# Editing a nanobody against a *Penicillium* CENP-V/GFA domain-containing protein

Target, the CENP-V/GFA domain-containing protein: MMTGSCLCNANKYQIEEKNIIRKITCHCARCRKISGGWSTTNLVVQKEGFKLTSTSTWQTLVPGLSHATSTFNPSLPDKRHGHICFCRHCGSVMYREAEVDGFRDLYFVPVGSLDDIDYVREMKEEEWY

Starting nanobody, numbered sequentially rather than by an antibody scheme: QVQLVESGGGLVQAGGSLRLSCAASGRTSITFAYGWFRQAPGKEREFVAAILAYNDYPYYADSVKGRFTISRDNAKNTVYLQMNSLKPEDTAVYYCAATVRFTFDFGAEDFDYWGQGTQVTVSS

Modelled complex:
């Protein structure tokens, strides 16, 4: 069981390790703009093994996540959109998802949001441009 | 590296059916997707269908939707293309392909490994 959180700790998650498919670093223009850096590195996780949690200090009074819609992979035939799910208070990206058939059961979880990153450093990484 | 060997091509009358097989061997555990492409004489290689390795989700070119079905047998590392209601314009060399790269695009340039091809000829 792996855990992650946003910078302010208002939003937390758990990942079942068996549901992690791969680790991907993407260098495309959209990923550069999402991270504000050269790339994004994400775990590709099946949604069935991902669970949002919260601290008691962020109860139902303040919604923990917000979404931004972006065109995800505009070269695909259906030109589906993606969602960037981030903490509304500190801005940390918690996960991304794609509205693309075949990929709707996946979250893309930025490795920087993991509480213990040592586990994922050993995983094989794929690079995209 | 992944090796791919197609079989099951041949001559069939229009309206008929044919099933192609693609036996995959080597480091198949890292394969992200398998695909079928076809190339008619004087034309560019054309996407036909693809299947994701982790959940068997299929994709089809519009020209073959409803007529062709891609599937696979994970235990045998074999990918199938069931072709029904065949038309003369389906005549081509059919290629099995595989990629290890995570991609939402299924162009020929996104596939790393290719079979030798099998001829499908549909007579009128």
């Amino acid at each position: 069981m792996m855990t992650g959180s946003c910078l302010c700790n208002a939003n937390k998650y758990q990942i079942e390790e068996k549901n992690i498919i791969r680790k991907i670093t993407c260098h495309c223009a959209r990923c550069r703009k999402i991270s504000g850096g050269w790339s994004t590195t994400n775990l590709v996780v099946q949604k069935e093994g991902f669970k949002l949690t919260s601290t008691s200090t962020w109860q139902t009074l303040v919604p923990g996540l917000s979404h931004a819609t972006s065109t995800f992979n505009p070269s695909l035939p259906d030109k589906r959109h993606g969602h960037i799910c981030f903490c509304r208070h500190c801005g940390s990206v918690m996960y991304r998802e794609a509205e693309v058939d075949g990929f709707r059961d996946l979250y893309f979880v930025p490795v920087g949001s993991l509480d213990d990153i040592d586990y994922v450093r050993e995983m094989k990484e794929e690079e995209w441009y | 590296q992944v090796q791919l060997v197609e079989s099951g091509g041949g001559l069939v009358q229009a309206g008929g059916s044919l099933r192609l097989s693609c036996a995959a061997s080597g480091r198949t555990s890292i394969t992200f997707a398998y695909g079928w492409f076809r190339q008619a004489p004087g034309k560019e290689r054309e996407f036909v269908a693809a299947i994701l390795a982790y959940n068997d989700y299929p994709y089809y070119a519009d020209s073959v939707k409803g007529r062709f079905t891609i599937s696979r047998d994970n235990a045998k590392n074999t990918v199938y293309l069931q072709m029904n209601s065949l038309k003369p314009e389906d005549t081509a060399v059919y290629y099995c392909a595989a990629t290890v790269r995570f991609t939402f695009d299924f162009g020929a340039e996104d596939f790393d490994y290719w079979g030798q091809g099998t001829q499908v000829t549909v007579s009128s």

All structures and effects on binding were computed, not measured.

## Binder Leu52 and the CDR3 loop

The first design combined Leu52→Ile and Asp105→Glu. The binder's Leu52, in CDR2, lay against target Gly102 and Phe103, while its Asp105, in CDR3, grazed target Leu76. In the event of both edits, affinity was predicted to decrease, so the starting nanobody remained the parent sequence. No reliable pose emerged. Isoleucine branches closer to the backbone than leucine and may have fitted less well, but the two edits could not be judged separately.

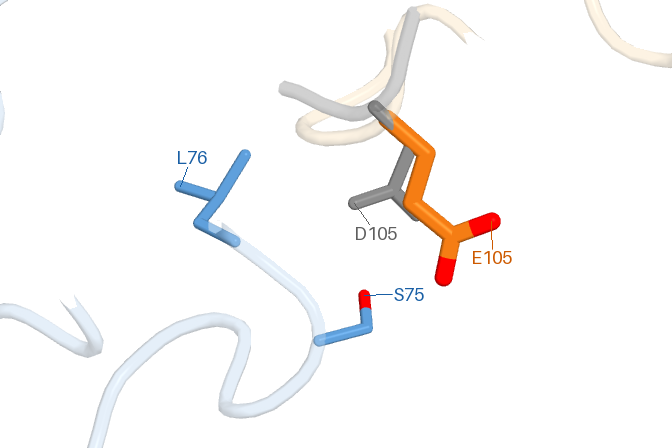
Asp105→Glu overlaid on the parent's pose near target Ser75 and Leu76, with the old side chain gray, the new one orange and target residues blue. The close-ups each come from a single predicted structure, whose polar contacts are dashed; the text goes by what most predictions agree on, which may be fewer bonds.

Next, Asp105→Lys reversed the charge of the residue that grazed target Leu76. Should the binder carry this edit, the prediction ran, its affinity would rise, and the design became the parent sequence. Lys105 made no lasting target contact, although binder Phe102 now reached target Arg22. The loop may have settled differently, but the contacts did not show why.

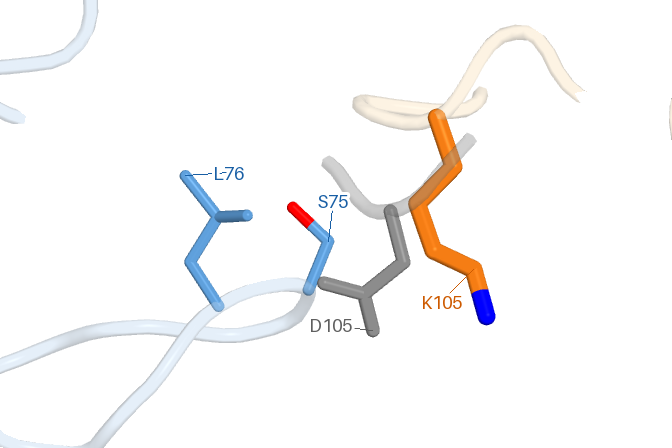
Asp105→Lys near target Ser75 and Leu76.

Leu52→Thr changed only the leucine resting on target Gly102 and Phe103. With threonine in place, predicted binding was far weaker than for the parent sequence, and the edit was dropped. The complex could not be modelled with confidence. A shorter side chain, branched near the backbone, probably could not cover this nonpolar patch.

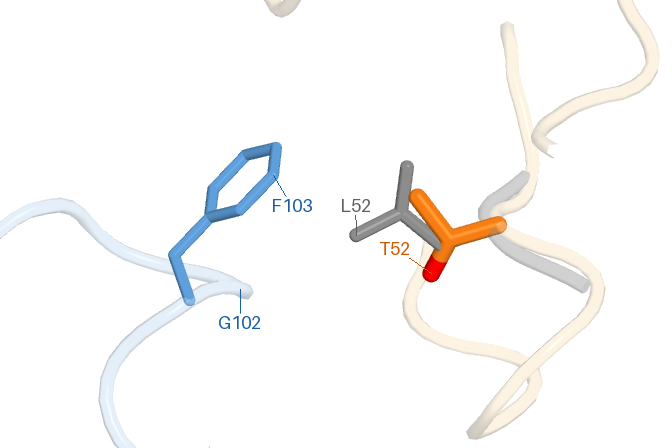
Leu52→Thr overlaid on the parent's pose beside target Gly102 and Phe103.

Phe104→Gly and Lys105→Arg came together in CDR3, where Phe104 leaned on target Phe103 and Lys105 had no regular partner. For this pair, affinity was expected to drop sharply, and neither edit was kept. No dependable pose was found. Glycine removes the aromatic ring and loosens the backbone, making it the likelier cause, though arginine was not tested alone.

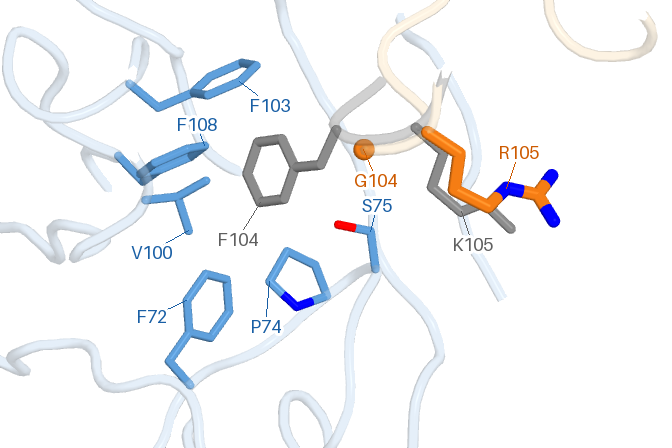
Phe104→Gly and Lys105→Arg overlaid on the parent's pose, with target Phe72, Pro74, Ser75, Val100, Phe103 and Phe108.

## CDR1 and the other loops around target Arg22

Ile30→Arg altered a CDR1 residue whose backbone hydrogen-bonded to target Arg22. Should the binder carry arginine here, its computed affinity would hold steady, so the parent sequence stood. The hydrogen bond survived, as expected of a contact that needs no particular side chain. The new positive charge sat near that of Arg22 at no evident net cost.

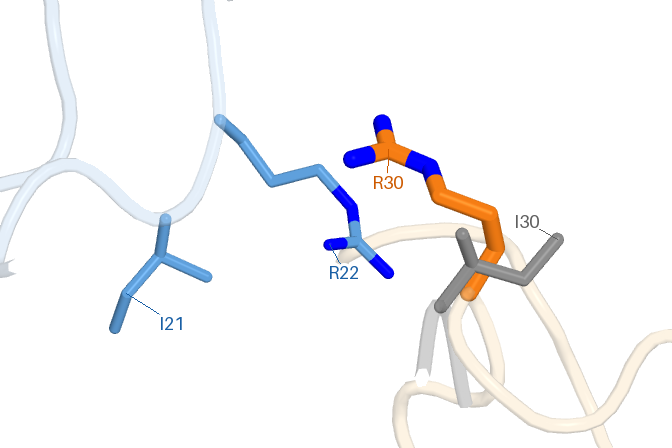
Ile30→Arg beside target Ile21 and Arg22.

The following design carried Thr31→Gln, Tyr54→Trp, Arg101→Gln and Phe104→Tyr. Binder Thr31 and Arg101 only brushed target Arg22 and Glu126, respectively, and Phe104 met target Phe103. Tyr54 lay against target Ile21, Gln46, Asp105 and Leu106 and hydrogen-bonded to the backbone of Gly102. With these edits in place, modelled binding was much weaker, and all were discarded. The binder's placement became uncertain. Tryptophan may have crowded the site of Tyr54, or a new hydroxyl at 104 may have suited its nonpolar partner poorly, but no edit was isolated.

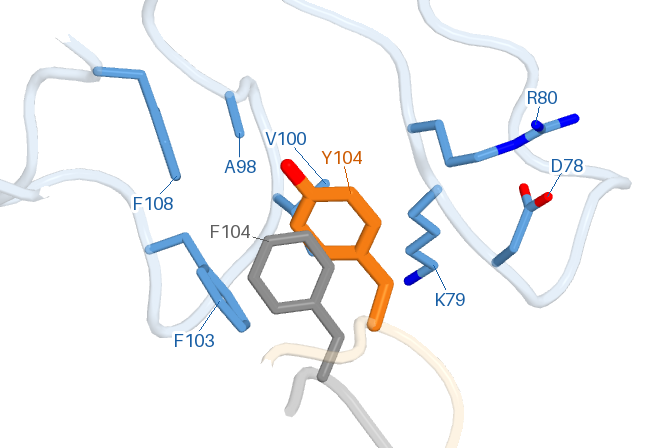
Phe104→Tyr, with target Asp78, Lys79, Arg80, Ala98, Val100, Phe103 and Phe108.

Thr31→Ile swapped the polar residue brushing target Arg22 for a nonpolar one. In the event of this edit, affinity was predicted to stay put, and the parent sequence was retained. Isoleucine touched Arg22 just as lightly, suggesting that the position was too peripheral for this swap to matter.

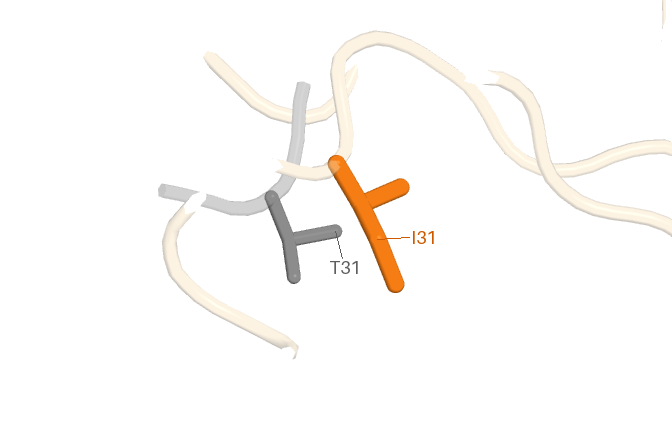
Thr31→Ile, with no target residue close enough to be drawn.

## The aromatic contacts

One design joined Ile30→Ser, Phe32→Leu, Asp56→Asn and Phe102→Ile. Ile30 supplied its backbone bond to target Arg22, Phe32 rested on target Phe103, and Asp56 had no steady partner. Binder Phe102 nestled among target Arg22, Ile24, Val44, Phe103, Leu106, Phe108 and Trp128, with a backbone hydrogen bond to Glu126. Should the binder carry this set, its predicted affinity would fall steeply, so the set was rejected. No credible pose remained. Smaller aliphatic side chains plausibly left gaps where the rings had been, although the loss could not be assigned to one edit.

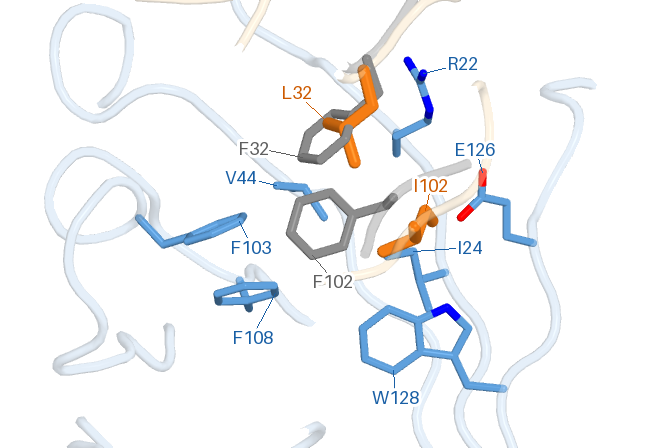
Phe102→Ile and Phe32→Leu overlaid on the parent's pose, with target Arg22, Ile24, Val44, Phe103, Phe108, Glu126 and Trp128.

Phe32→Ser and Tyr57→Trp changed a CDR1 ring touching target Phe103 and a CDR2 ring lying on target Asp101 and Gly102. With both in place, computed binding was far weaker than for the parent sequence, which was kept. The model gave no trustworthy arrangement. Serine may have left Phe103 partly uncovered, tryptophan may have been too bulky, or both.

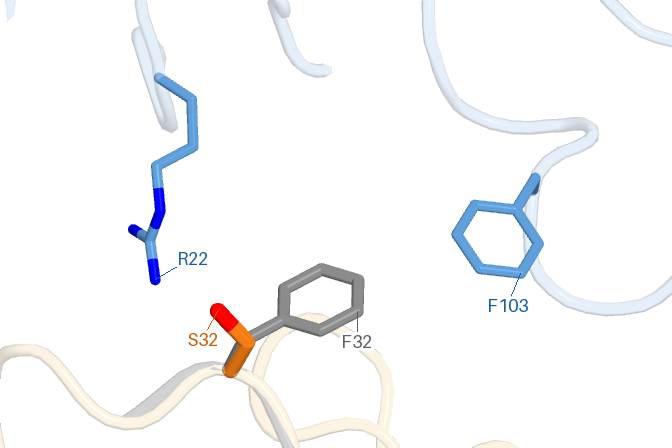
Phe32→Ser overlaid on the parent's pose near target Arg22 and Phe103.

Arg101→Lys and Phe102→Asn involved the binder's light contact with target Glu126 and the ring in the hydrophobic pocket. In the event of these edits, a large decrease in affinity was predicted, and they were set aside. The pose was again unresolved. Lysine preserved the charge, so suspicion fell mainly on asparagine, which is small and polar for a pocket lined by target Ile24, Val44 and Phe108.

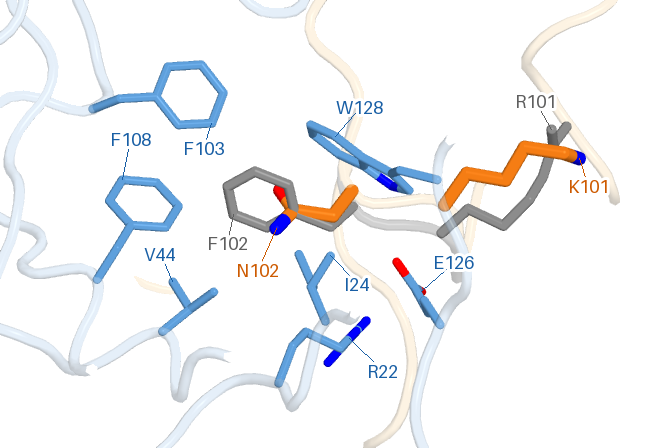
Phe102→Asn and Arg101→Lys overlaid on the parent's pose, with target Arg22, Ile24, Val44, Phe103, Phe108, Glu126 and Trp128.

Tyr54→Gln and Phe102→Arg replaced the ring beside target Ile21 and Leu106 together with the ring in the pocket. Should the binder carry both, its affinity was expected to fall a long way, and neither went forward. No convincing complex formed in the model. Glutamine offers less surface than tyrosine, and arginine would bring a charge into nonpolar surroundings near target Arg22. Either could have accounted for the loss.

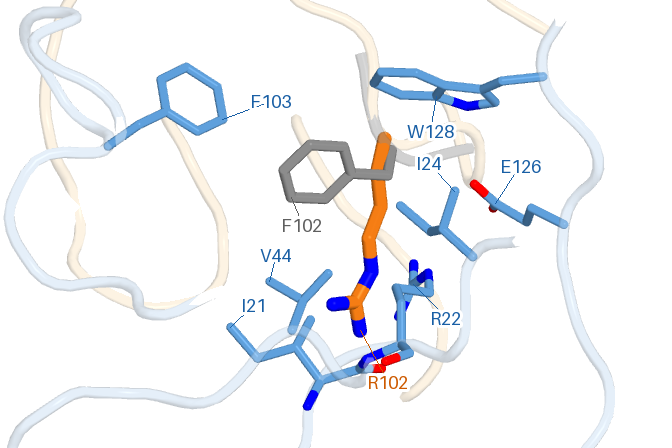
Phe102→Arg overlaid on the parent's pose, with target Ile21, Arg22, Ile24, Val44, Phe103, Glu126 and Trp128.

## CDR2 and the target's Asp101–Phe103 loop

Tyr59→Glu changed a residue that lay against target Asp101 and hydrogen-bonded to its backbone. With glutamate in place, predicted binding was much weaker, so tyrosine stayed. The binder could not be placed reliably. The edit probably cost both the ring contact and the hydrogen bond, while setting a negative charge beside another.

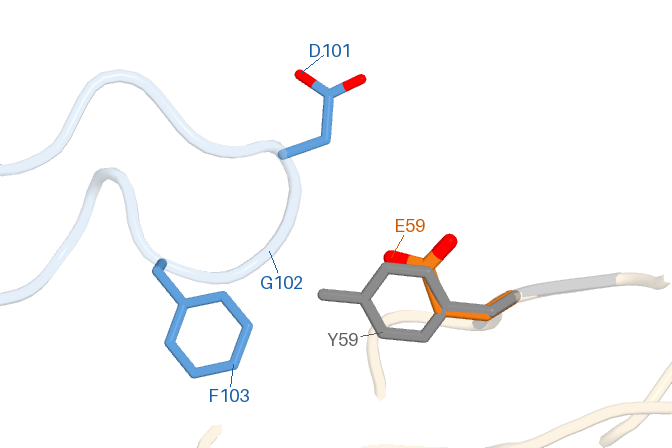
Tyr59→Glu overlaid on the parent's pose beside target Asp101, Gly102 and Phe103.

Leu52→Val returned to the residue covering target Gly102 and Phe103. In the event of this edit, computed affinity dropped steeply, and leucine was retained. There was no dependable pose to inspect. Valine is nonpolar, so hydrophobicity alone seemed insufficient. Like threonine and isoleucine, it branches at the first side-chain carbon, suggesting that the site favored leucine's shape and reach.

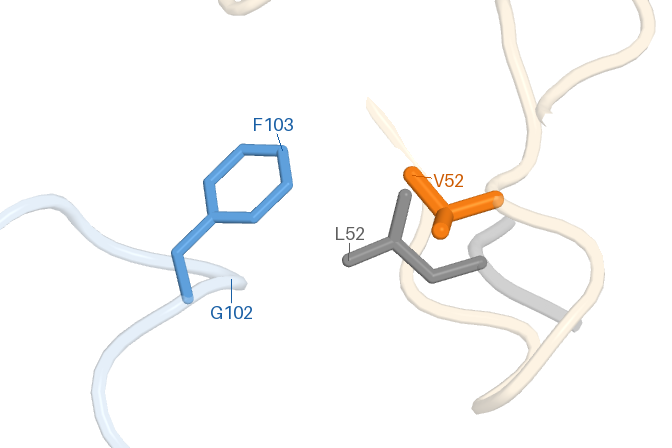
Leu52→Val beside target Gly102 and Phe103.

## The rim of the interface

Thr99→Leu and Thr103→Ser were paired in CDR3. Binder Thr99 had no lasting target contact, and Thr103 skimmed target Phe103. Should the binder carry both, its affinity was predicted to rise, and this design became the parent sequence. Leu99 still had no steady partner, while Ser103 skimmed target Phe103 and Trp128. Elsewhere, binder Phe104 gained contact with target Val100, and binder Phe106 with target Phe103. The pair may have helped the loop present its rings, though neither edit could be credited alone.

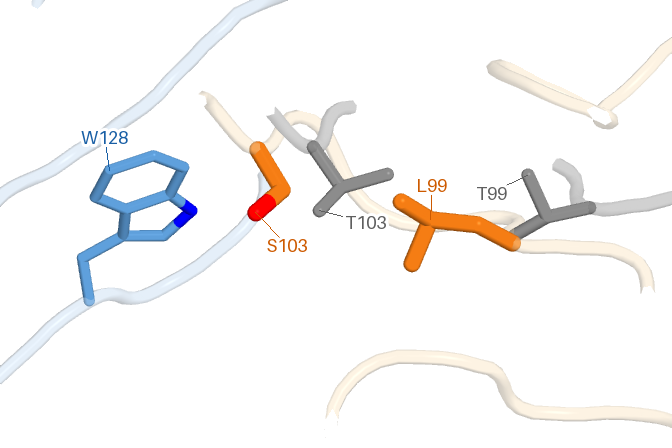
Thr103→Ser and Thr99→Leu, with target Trp128.

Ile30→Arg, Thr31→Ile, Ala53→Val and Asp56→Asn were then combined. Ile30 made its backbone bond to target Arg22 and Thr31 brushed the same residue, whereas Ala53 and Asp56 had no regular partners. With these edits in place, modelled binding was stronger than for the parent sequence, and all were carried forward. The contacts at these positions were essentially unchanged and did not explain the gain. Arg30 and Ile31 had each been neutral in an earlier parent, which hinted at the CDR2 edits or a joint effect. Removing the charge at 56 may have eased repulsion from the acidic target loop.

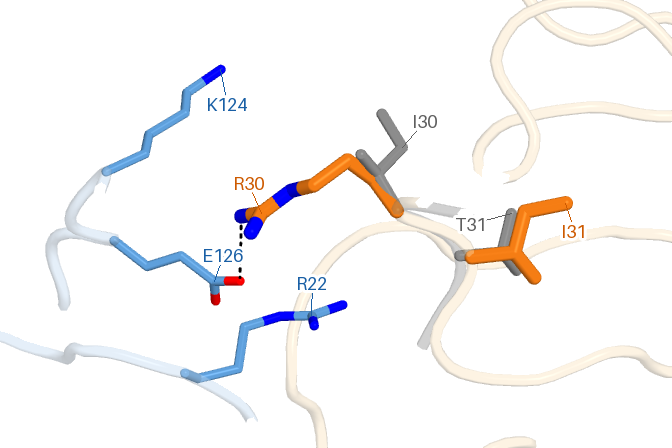
Ile30→Arg and Thr31→Ile, with target Arg22, Lys124 and Glu126.

## What this target wants from a binder

The best design overall carried Ile30→Arg, Thr31→Ile, Ala53→Val, Asp56→Asn, Thr99→Leu, Thr103→Ser and Asp105→Lys. It had a confidently modelled interface and was predicted to bind far better than the starting nanobody.

Final sequence: QVQLVESGGGLVQAGGSLRLSCAASGRTSRIFAYGWFRQAPGKEREFVAAILVYNNYPYYADSVKGRFTISRDNAKNTVYLQMNSLKPEDTAVYYCAALVRFSFKFGAEDFDYWGQGTQVTVSS

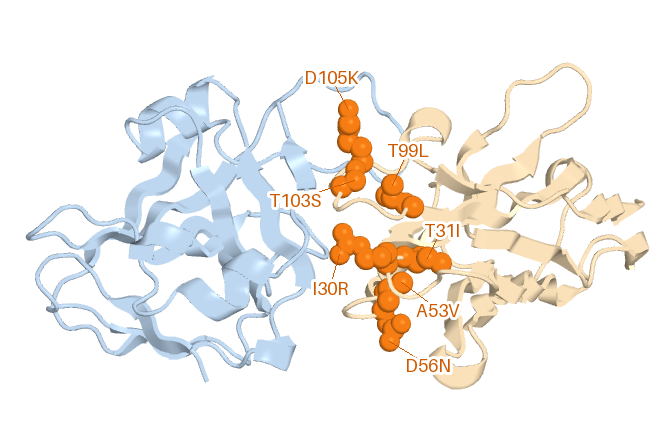
The final complex, with the target pale blue, the binder pale orange and side chains that differ from the start as orange spheres.

The predictions favored nonpolar cover for target Phe103, supplied by binder Phe32, Leu52, Phe102, Phe104 and Phe106. Binder Phe102 also filled the pocket formed by target Ile24, Val44, Leu106, Phe108 and Trp128. In CDR2, Tyr54, Asn55, Tyr57 and Tyr59 held the target's Asp101–Gly102 stretch through ring contacts and hydrogen bonds to its backbone. Binder residues 30 and 100 bonded to target Arg22 through their own backbones.

The clearest things to avoid were short, branched replacements for Leu52 and an acidic replacement for Tyr59, since single edits isolated those predicted losses. Every design that replaced a ring at binder position 32, 54, 57, 102 or 104 also fared much worse, although always with other edits present. The predicted gains came from keeping that core and varying residues with little or no side-chain contact with the target.